Scientist: A tyrosine sits at one end of a helix carrying leucines, a phenylalanine and an aspartate. That helix, with nearby strands and loops, forms our site on tRNA 2-thiouridine synthesizing protein B from Thalassotalea.

The target is: MTTLHLIRDSVLINNTITLALTNLAPDDVIVLLDDGCYNVNQDFIKEIQIKVPYTQCFAIEPHMRARSLPTTNLNLISYSDLLDLLFNHNNVITWQ

The starting nanobody, numbered sequentially rather than by an antibody scheme, is: EVQLVESGGGLVQAGGSLRLSCVASGISLSGDILAWYRQPPGNERDWVATILDDTTRYADSVKGRFTVSRDNAKNTLYLQMNSLEPEDTATYYCWDLLNNIWGQGTLVTVSS

The predicted pose of the binder on its target:
């Protein structure tokens, strides 16, 4: 059973992403959205990749572009892709 | 206080239409992932439709008959139900996925 983790806040605002990382199992999927997209400017990707492969780490492209964040070195997904992920996972946790 | 309140349910004849509303207070629905579920009498809650921004998804049983939409200015989620069948009889709930908040439900009864 895999969990889909939705990260809405930056580590600069609170530590909910740190809590998410302690609950991240090897087969889990993580998606950055809203202000969670700002975590791309930290060593966050390296910390996630200790626990899960790069292919399980995503960010919502419209949210990244709205924040003028770099779109390289991260798997960007559309709103449609996010809805597909939600449909295919029985466990979804929102960290905020 | 954060609340979702459904309305618009009622008794309707097969083939008819209803429009359900879900009004949010204490939170903004903009940018959120919103869904409709329904619970037929004596059964589990079933997924009906989901909307994120303008992207929508529907259960096979309602495709082509139901339309989910939202009005951010009114902080309201809608479900337009057309060509209703007796099998659509259920209590309909709106759900805010990101905040994990459910409404109290509105009953729809479709009679022949």
């Amino acid at each position: 059973m895999t969990t889909l983790h939705l990260i809405r806040d930056s580590v600069l605002i609170n530590n909910t992403i740190t809590l998410a990382l302690t609950n991240l199992a090897p087969d889990d999927v993580i998606v950055l959205l809203d202000d969670g997209c700002y975590n791309v400017n930290q060593d966050f990707i390296k910390e996630i990749q200790i626990k899960v492969p790069y292919t399980q780490c995503f960010a919502i492209e419209p949210h990244m572009r709205a924040r003028s964040l770099p779109t390289t070195n991260l798997n960007l997904i559309s709103y449609s892709d996010l809805l597909d992920l939600l449909f295919n996972h029985n466990n979804v946790i929102t960290w905020q | 206080e954060v609340q979702l309140v459904e309305s618009g349910g009622g008794l309707v004849q097969a083939g008819g239409s209803l429009r359900l509303s879900c009004v949010a207070s204490g939170i903004s629905l903009s940018g959120d992932i919103l869904a409709w579920y329904r619970q037929p009498p004596g059964n589990e809650r079933d997924w009906v439709a989901t909307i994120l921004d303008d992207t929508t998804r529907y259960a096979d049983s309602v495709k082509g008959r139901f339309t989910v939409s939202r009005d951010n200015a009114k902080n309201t989620l809608y479900l337009q139900m057309n060509s209703l069948e007796p099998e659509d009889t259920a209590t309909y709930y709106c759900w805010d996925l990101l905040n994990n908040i459910w409404g109290q439900g509105t009953l729809v009864t479709v009679s022949s």

How do they meet?

Colleague: All structures and binding changes here are computed, with no measurement to confirm them. The binder's CDR2 lies along the helix, touching target Tyr79, Ser80, Leu82, Leu83 and Asp84. Binder Ile33 and Leu97 meet target Leu86, and framework Trp47 meets target Phe87. CDR3 also reaches target Arg8, Leu33 and Gln96. Each trial mutates the reference, the best design so far, and is compared with it.

Scientist: What does Asp53 to Glu do in CDR2?

Colleague: The modelled interface improves, and this becomes the reference. Both residues rest against target Tyr79. The charge is unchanged, so the extra methylene may simply fit the ring better.

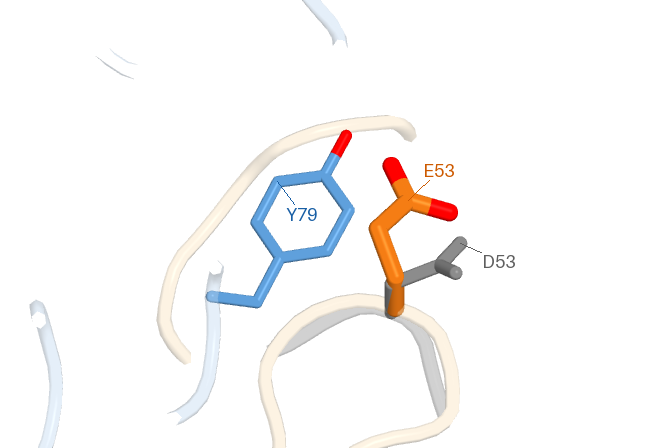
Asp53 to Glu beside target Tyr79, with the old side chain gray, the new one orange and target residues blue. Throughout, dashed lines are the polar contacts of just the one model drawn; the description keeps to bonds found in a majority of the models.

Scientist: And Leu52 to Ile with Glu53 to Tyr, both in CDR2?

Colleague: Predicted binding is about the same, so the reference stands. Leu52 touches target Tyr79, Leu82 and Leu83, and Ile lets go of Leu82. Tyr53 still meets target Tyr79. Both mutations may be tolerated, or their effects may cancel.

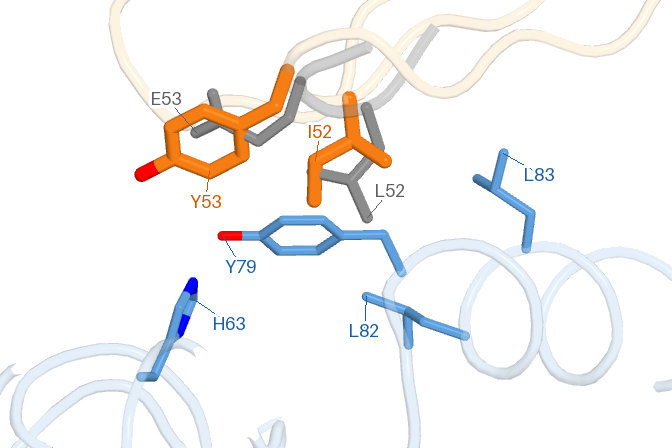
Leu52 to Ile and Glu53 to Tyr, with target His63, Tyr79, Leu82 and Leu83.

Scientist: What about Leu52 to Asp?

Colleague: That is computed to be highly unfavorable, and is dropped. The binder can no longer be placed reliably. Asp would put a charge against the target's tyrosine and leucines, which probably cannot repay the cost of stripping away its water.

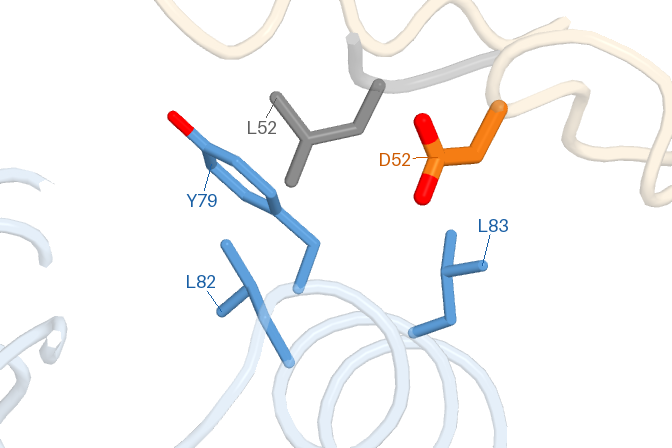
Leu52 to Asp, with target Tyr79, Leu82 and Leu83.

Scientist: Suppose Leu52 to Phe comes with Leu98 to Ile in CDR3?

Colleague: Predicted binding is weaker, and neither is kept. Phe52 retains the leucine's partners. Ile98 stays on target Arg8 but loses target Leu33, and its backbone hydrogen bond moves from target Gln96 to Thr94. Binder Asp32 gains a salt bridge with Arg8. The lost packing may matter, but the pair leaves the cause open.

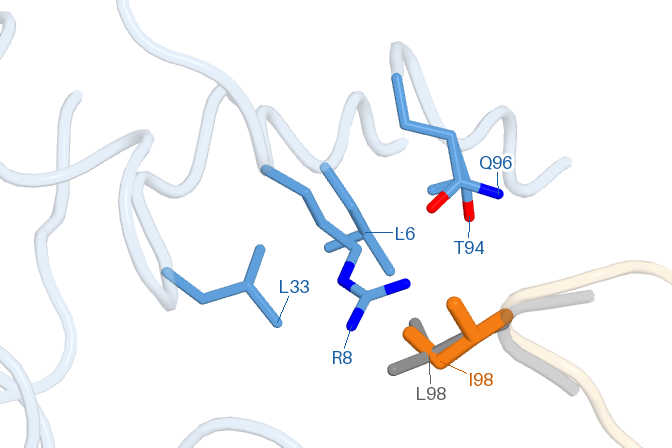
Leu98 to Ile, with target Leu6, Arg8, Leu33, Thr94 and Gln96.

Scientist: How does Leu29 to Ile fare in CDR1?

Colleague: The modelled interface is essentially unchanged, as is the reference. Neither side chain makes lasting contact with the target.

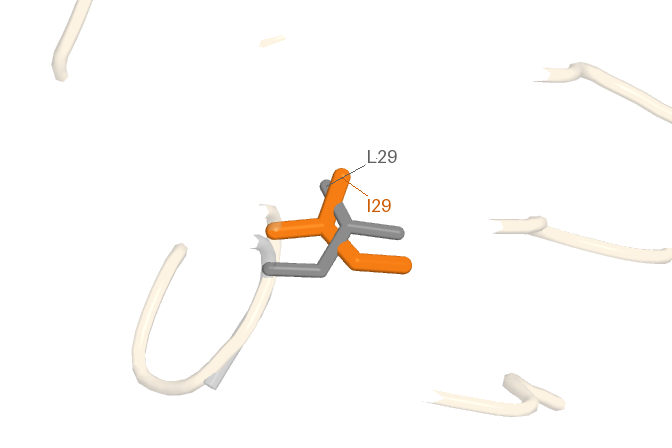
Leu29 to Ile, with no target residue near enough to draw.

Scientist: And Arg57 to Tyr in CDR2?

Colleague: Predicted binding is much weaker, so Arg stays. In the reference it forms a salt bridge with target Asp84, hydrogen bonds to the side chain and backbone of Ser80, and lies against Leu83 and Phe87. With Tyr, no dependable arrangement emerges, presumably because a neutral ring cannot reproduce that polar network.

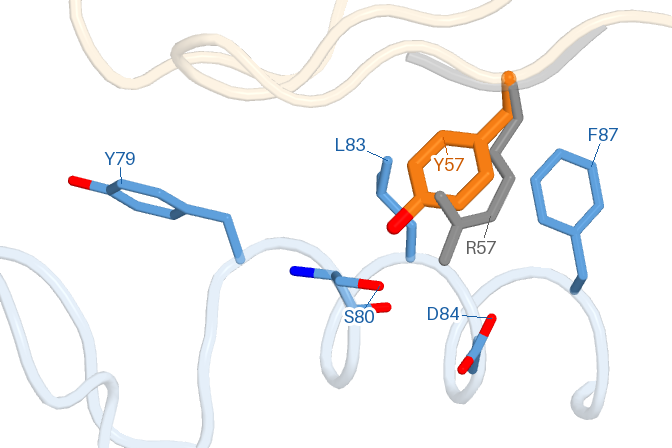
Arg57 to Tyr overlaid on the reference pose, with target Tyr79, Ser80, Leu83, Asp84 and Phe87.

Scientist: What happens with Ile33 to Leu in CDR1 plus Leu52 to Val?

Colleague: The modelled interface deteriorates sharply, and both are discarded. Binder Leu33 keeps target Leu86 and adds Leu82, while the smaller Val52 loses Leu82. Ile52 lost that contact too without an overall penalty, so the contacts do not explain this drop.

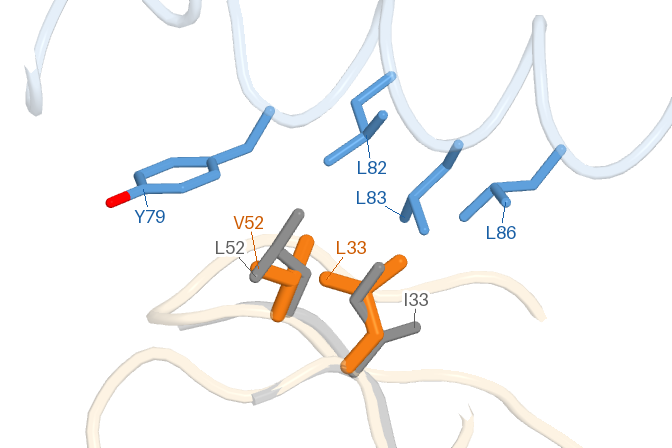
Leu52 to Val and Ile33 to Leu, with target Tyr79, Leu82, Leu83 and Leu86.

Scientist: And Arg57 to Tyr together with Leu98 to Tyr?

Colleague: The pair is computed to be strongly unfavorable and is set aside. The binder's position becomes uncertain, as it does with Tyr57 alone, so we learn little about Tyr98.

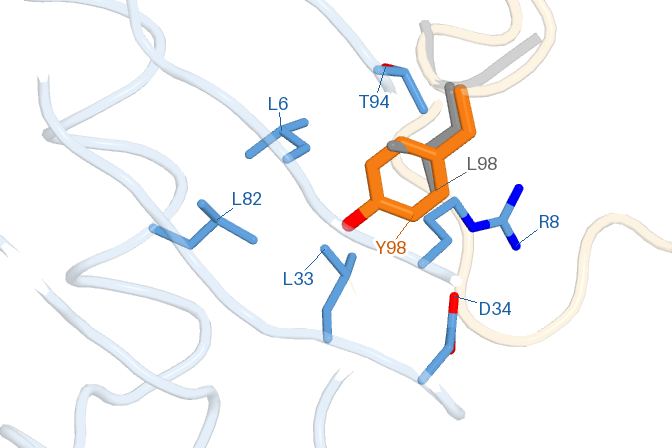
Leu98 to Tyr overlaid on the reference pose, with target Leu6, Arg8, Leu33, Asp34, Leu82 and Thr94.

Scientist: What about Asp32 to Leu in CDR1 with Thr55 to Val in CDR2?

Colleague: Predicted binding is stronger, and both enter the reference. Asp32 has no persistent partner, while Leu32 grazes target Arg8. Val55 keeps the threonine's contacts with target Ser80 and Leu83 and adds Tyr79. Replacing a hydroxyl with a methyl plausibly suits that largely nonpolar surface, though either mutation could supply the gain.

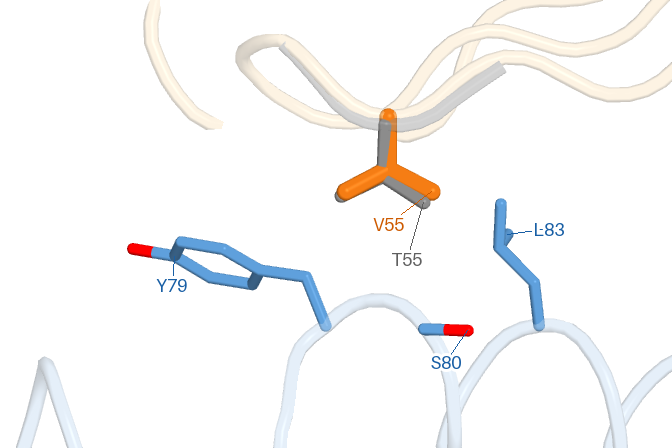
Thr55 to Val, with target Tyr79, Ser80 and Leu83.

Scientist: How about Leu52 to Trp with Leu97 to His in CDR3?

Colleague: Predicted binding is far weaker, and the reference holds. Trp52 keeps the helix contacts and also reaches target Leu33 and Ile60. His97 adds target Val92 to Leu86, and binder Thr50 meets target Leu83. More contact need not mean a better fit: the bulky indole may crowd the site, or His may suit it poorly.

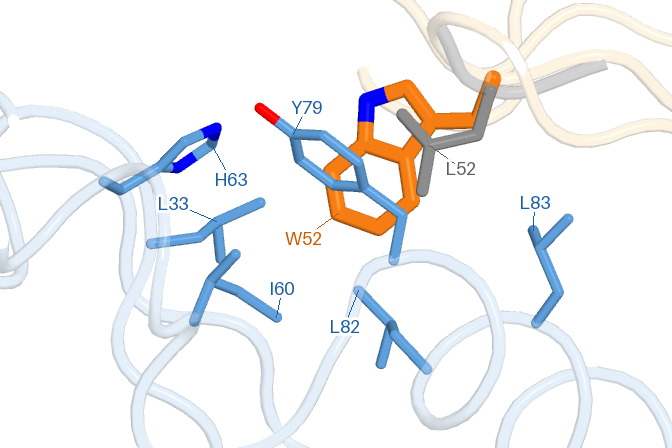
Leu52 to Trp, with target Leu33, Ile60, His63, Tyr79, Leu82 and Leu83.

Scientist: And Glu53 to Leu with Val55 to Ser?

Colleague: The modelled interface deteriorates severely, so neither is retained. Both original residues touch target Tyr79, and the variant has no trustworthy placement. Small, polar Ser may cover the helix poorly, and Leu removes a charge, but their effects cannot be separated.

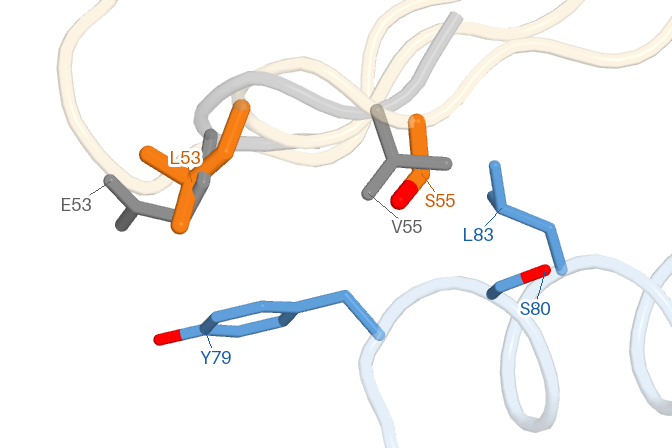
Val55 to Ser and Glu53 to Leu, with target Tyr79, Ser80 and Leu83.

Scientist: What do Leu29 to Ile and Leu98 to Phe do together?

Colleague: They are computed to be favorable, and both join the reference. Going in, Leu98 touches target Arg8, with its backbone hydrogen bonded to Thr94. Phe98 spreads across target Leu6, Arg8, Leu33 and Thr94, and its backbone bonds to Gln96. Ile29 still has no steady partner and was neutral alone, so the ring probably earns the gain by filling this patch.

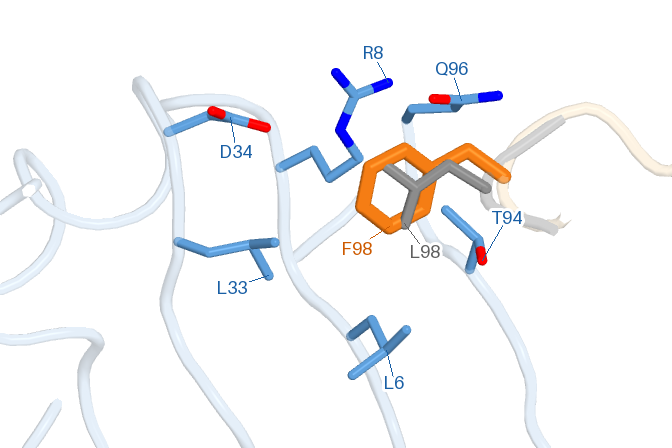
Leu98 to Phe, with target Leu6, Arg8, Leu33, Asp34, Thr94 and Gln96.

Scientist: And Leu32 to Tyr with Phe98 to Asn?

Colleague: Predicted binding becomes much weaker, and the pair is dropped. Tyr32 sits more fully against target Arg8, and the backbone of binder Gly31 hydrogen bonds to that arginine. Asn98, however, keeps none of the ring's packing, making only a backbone hydrogen bond to target Thr94. That loss is a plausible cause, though Tyr32 may contribute.

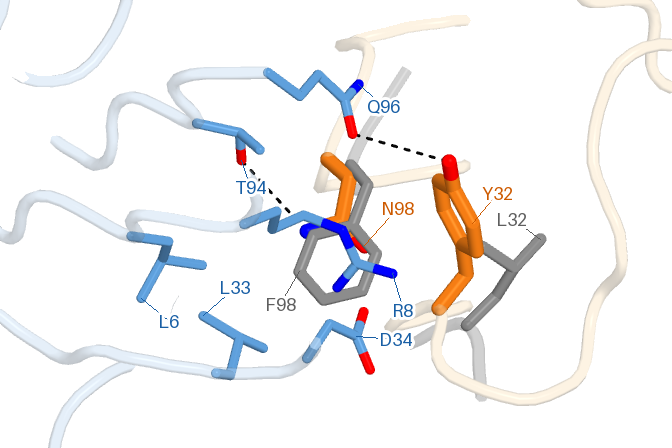
Phe98 to Asn and Leu32 to Tyr, with target Leu6, Arg8, Leu33, Asp34, Thr94 and Gln96.

Scientist: What does Arg57 to Glu do?

Colleague: The modelled interface deteriorates, so Arg remains. Glu still touches target Leu83 but loses Phe87 and the hydrogen bonds to Ser80. The salt bridge gives way to a negative charge near target Asp84, which probably repels it.

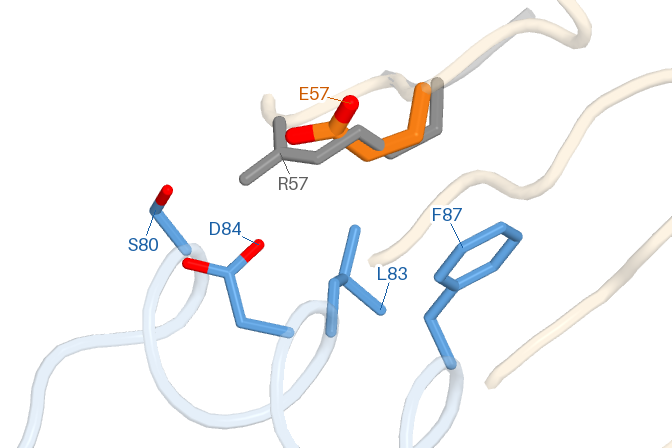
Arg57 to Glu, with target Ser80, Leu83, Asp84 and Phe87.

Scientist: And Leu97 to Gln?

Colleague: Predicted binding hardly moves, and the reference keeps Leu. Where Leu rests against target Leu86, Gln only brushes Leu86, Val92 and Thr94. Close nonpolar packing seems dispensable here.

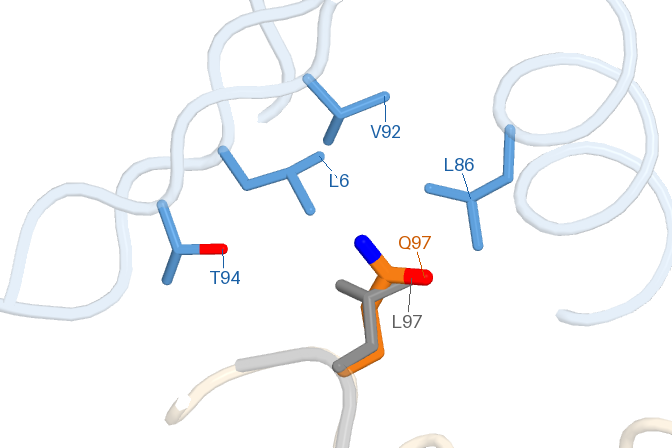
Leu97 to Gln, with target Leu6, Leu86, Val92 and Thr94.

Scientist: What about Asn100 to Asp in CDR3?

Colleague: It is computed to be roughly neutral and is not adopted. Neither residue engages the target consistently, so the new charge apparently has little to act on.

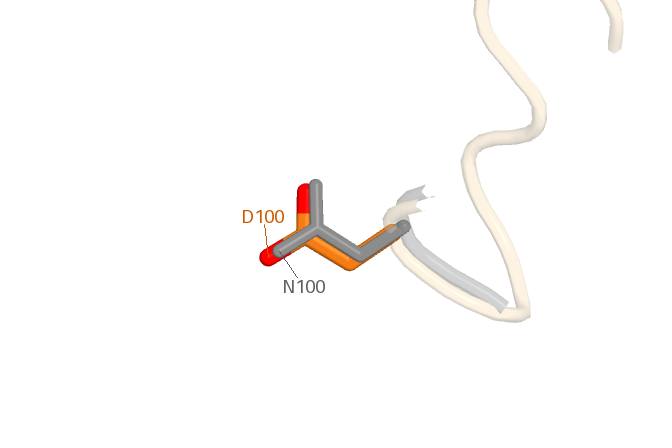
Asn100 to Asp, with no target residue within drawing range.

Scientist: How does Phe98 to Ile fare?

Colleague: Predicted binding is weaker, so Phe stays. Ile keeps target Arg8 but gives up the packing against Leu6, Leu33 and Thr94, and its backbone bond shifts from Gln96 to Thr94. Being nonpolar seems insufficient without the ring's reach.

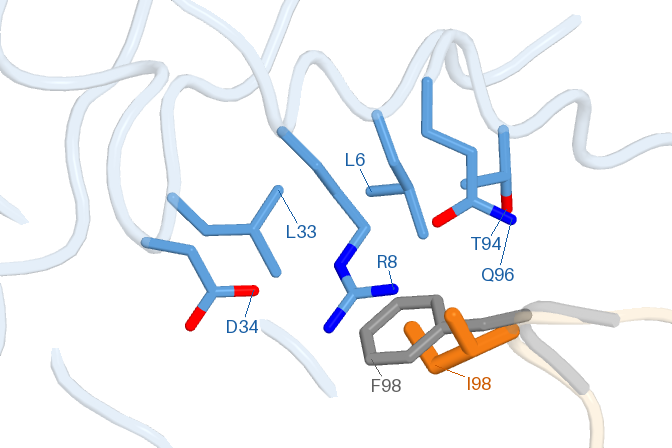
Phe98 to Ile, with target Leu6, Arg8, Leu33, Asp34, Thr94 and Gln96.

Scientist: And Leu52 to Met with Phe98 to Lys?

Colleague: That combination is computed to be very unfavorable and is discarded. No reliable complex emerges. Lys would bring a positive charge beside target Arg8 and the leucines, a likely mismatch, but flexible Met52 could share responsibility.

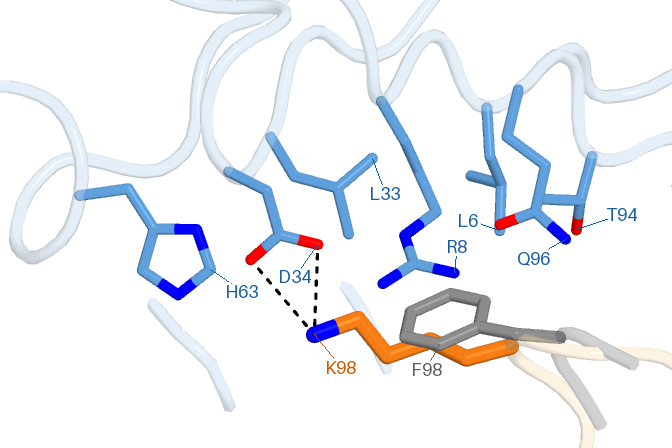
Phe98 to Lys, with target Leu6, Arg8, Leu33, Asp34, His63, Thr94 and Gln96.

Scientist: Which design comes out best overall?

Colleague: The one carrying Leu29 to Ile, Asp32 to Leu, Asp53 to Glu, Thr55 to Val and Leu98 to Phe. Its predicted binding is far stronger than the start's, and its interface is modelled with confidence.

Its sequence is: EVQLVESGGGLVQAGGSLRLSCVASGISISGLILAWYRQPPGNERDWVATILEDVTRYADSVKGRFTVSRDNAKNTLYLQMNSLEPEDTATYYCWDLFNNIWGQGTLVTVSS

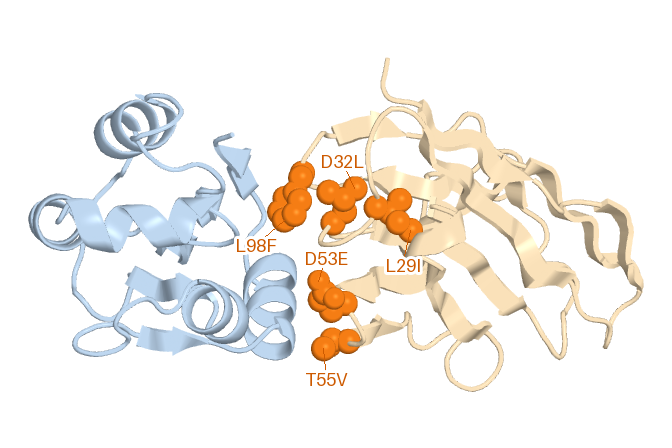
The final complex, with the target pale blue, the binder pale orange and side chains that differ from the start as orange spheres.

Scientist: So what does this target want from a binder?

Colleague: The predictions favor nonpolar cover on the helix with a well-placed positive charge. That means binder Leu52 against target Tyr79, Leu82 and Leu83, Glu rather than Asp at binder position 53, and Arg57 bonding to target Ser80 and Asp84. Val55 appears to suit the helix too, though its gain came jointly with Leu32. Binder Ile33 and Trp47 cover target Leu86 and Phe87 in the best design.

Beside the helix, they favor Phe98 over target Leu6, Arg8, Leu33 and Thr94, with its backbone and binder Asn99 bonding to target Gln96. Binder positions 29, 97 and 100 tolerate the single mutations tried.

They argue against Asp at binder position 52, Tyr or Glu at 57, and Ile at 98. Less certainly, because these came in pairs, they also disfavor Val or large rings at 52, Ser at 55, and Asn or Lys at 98.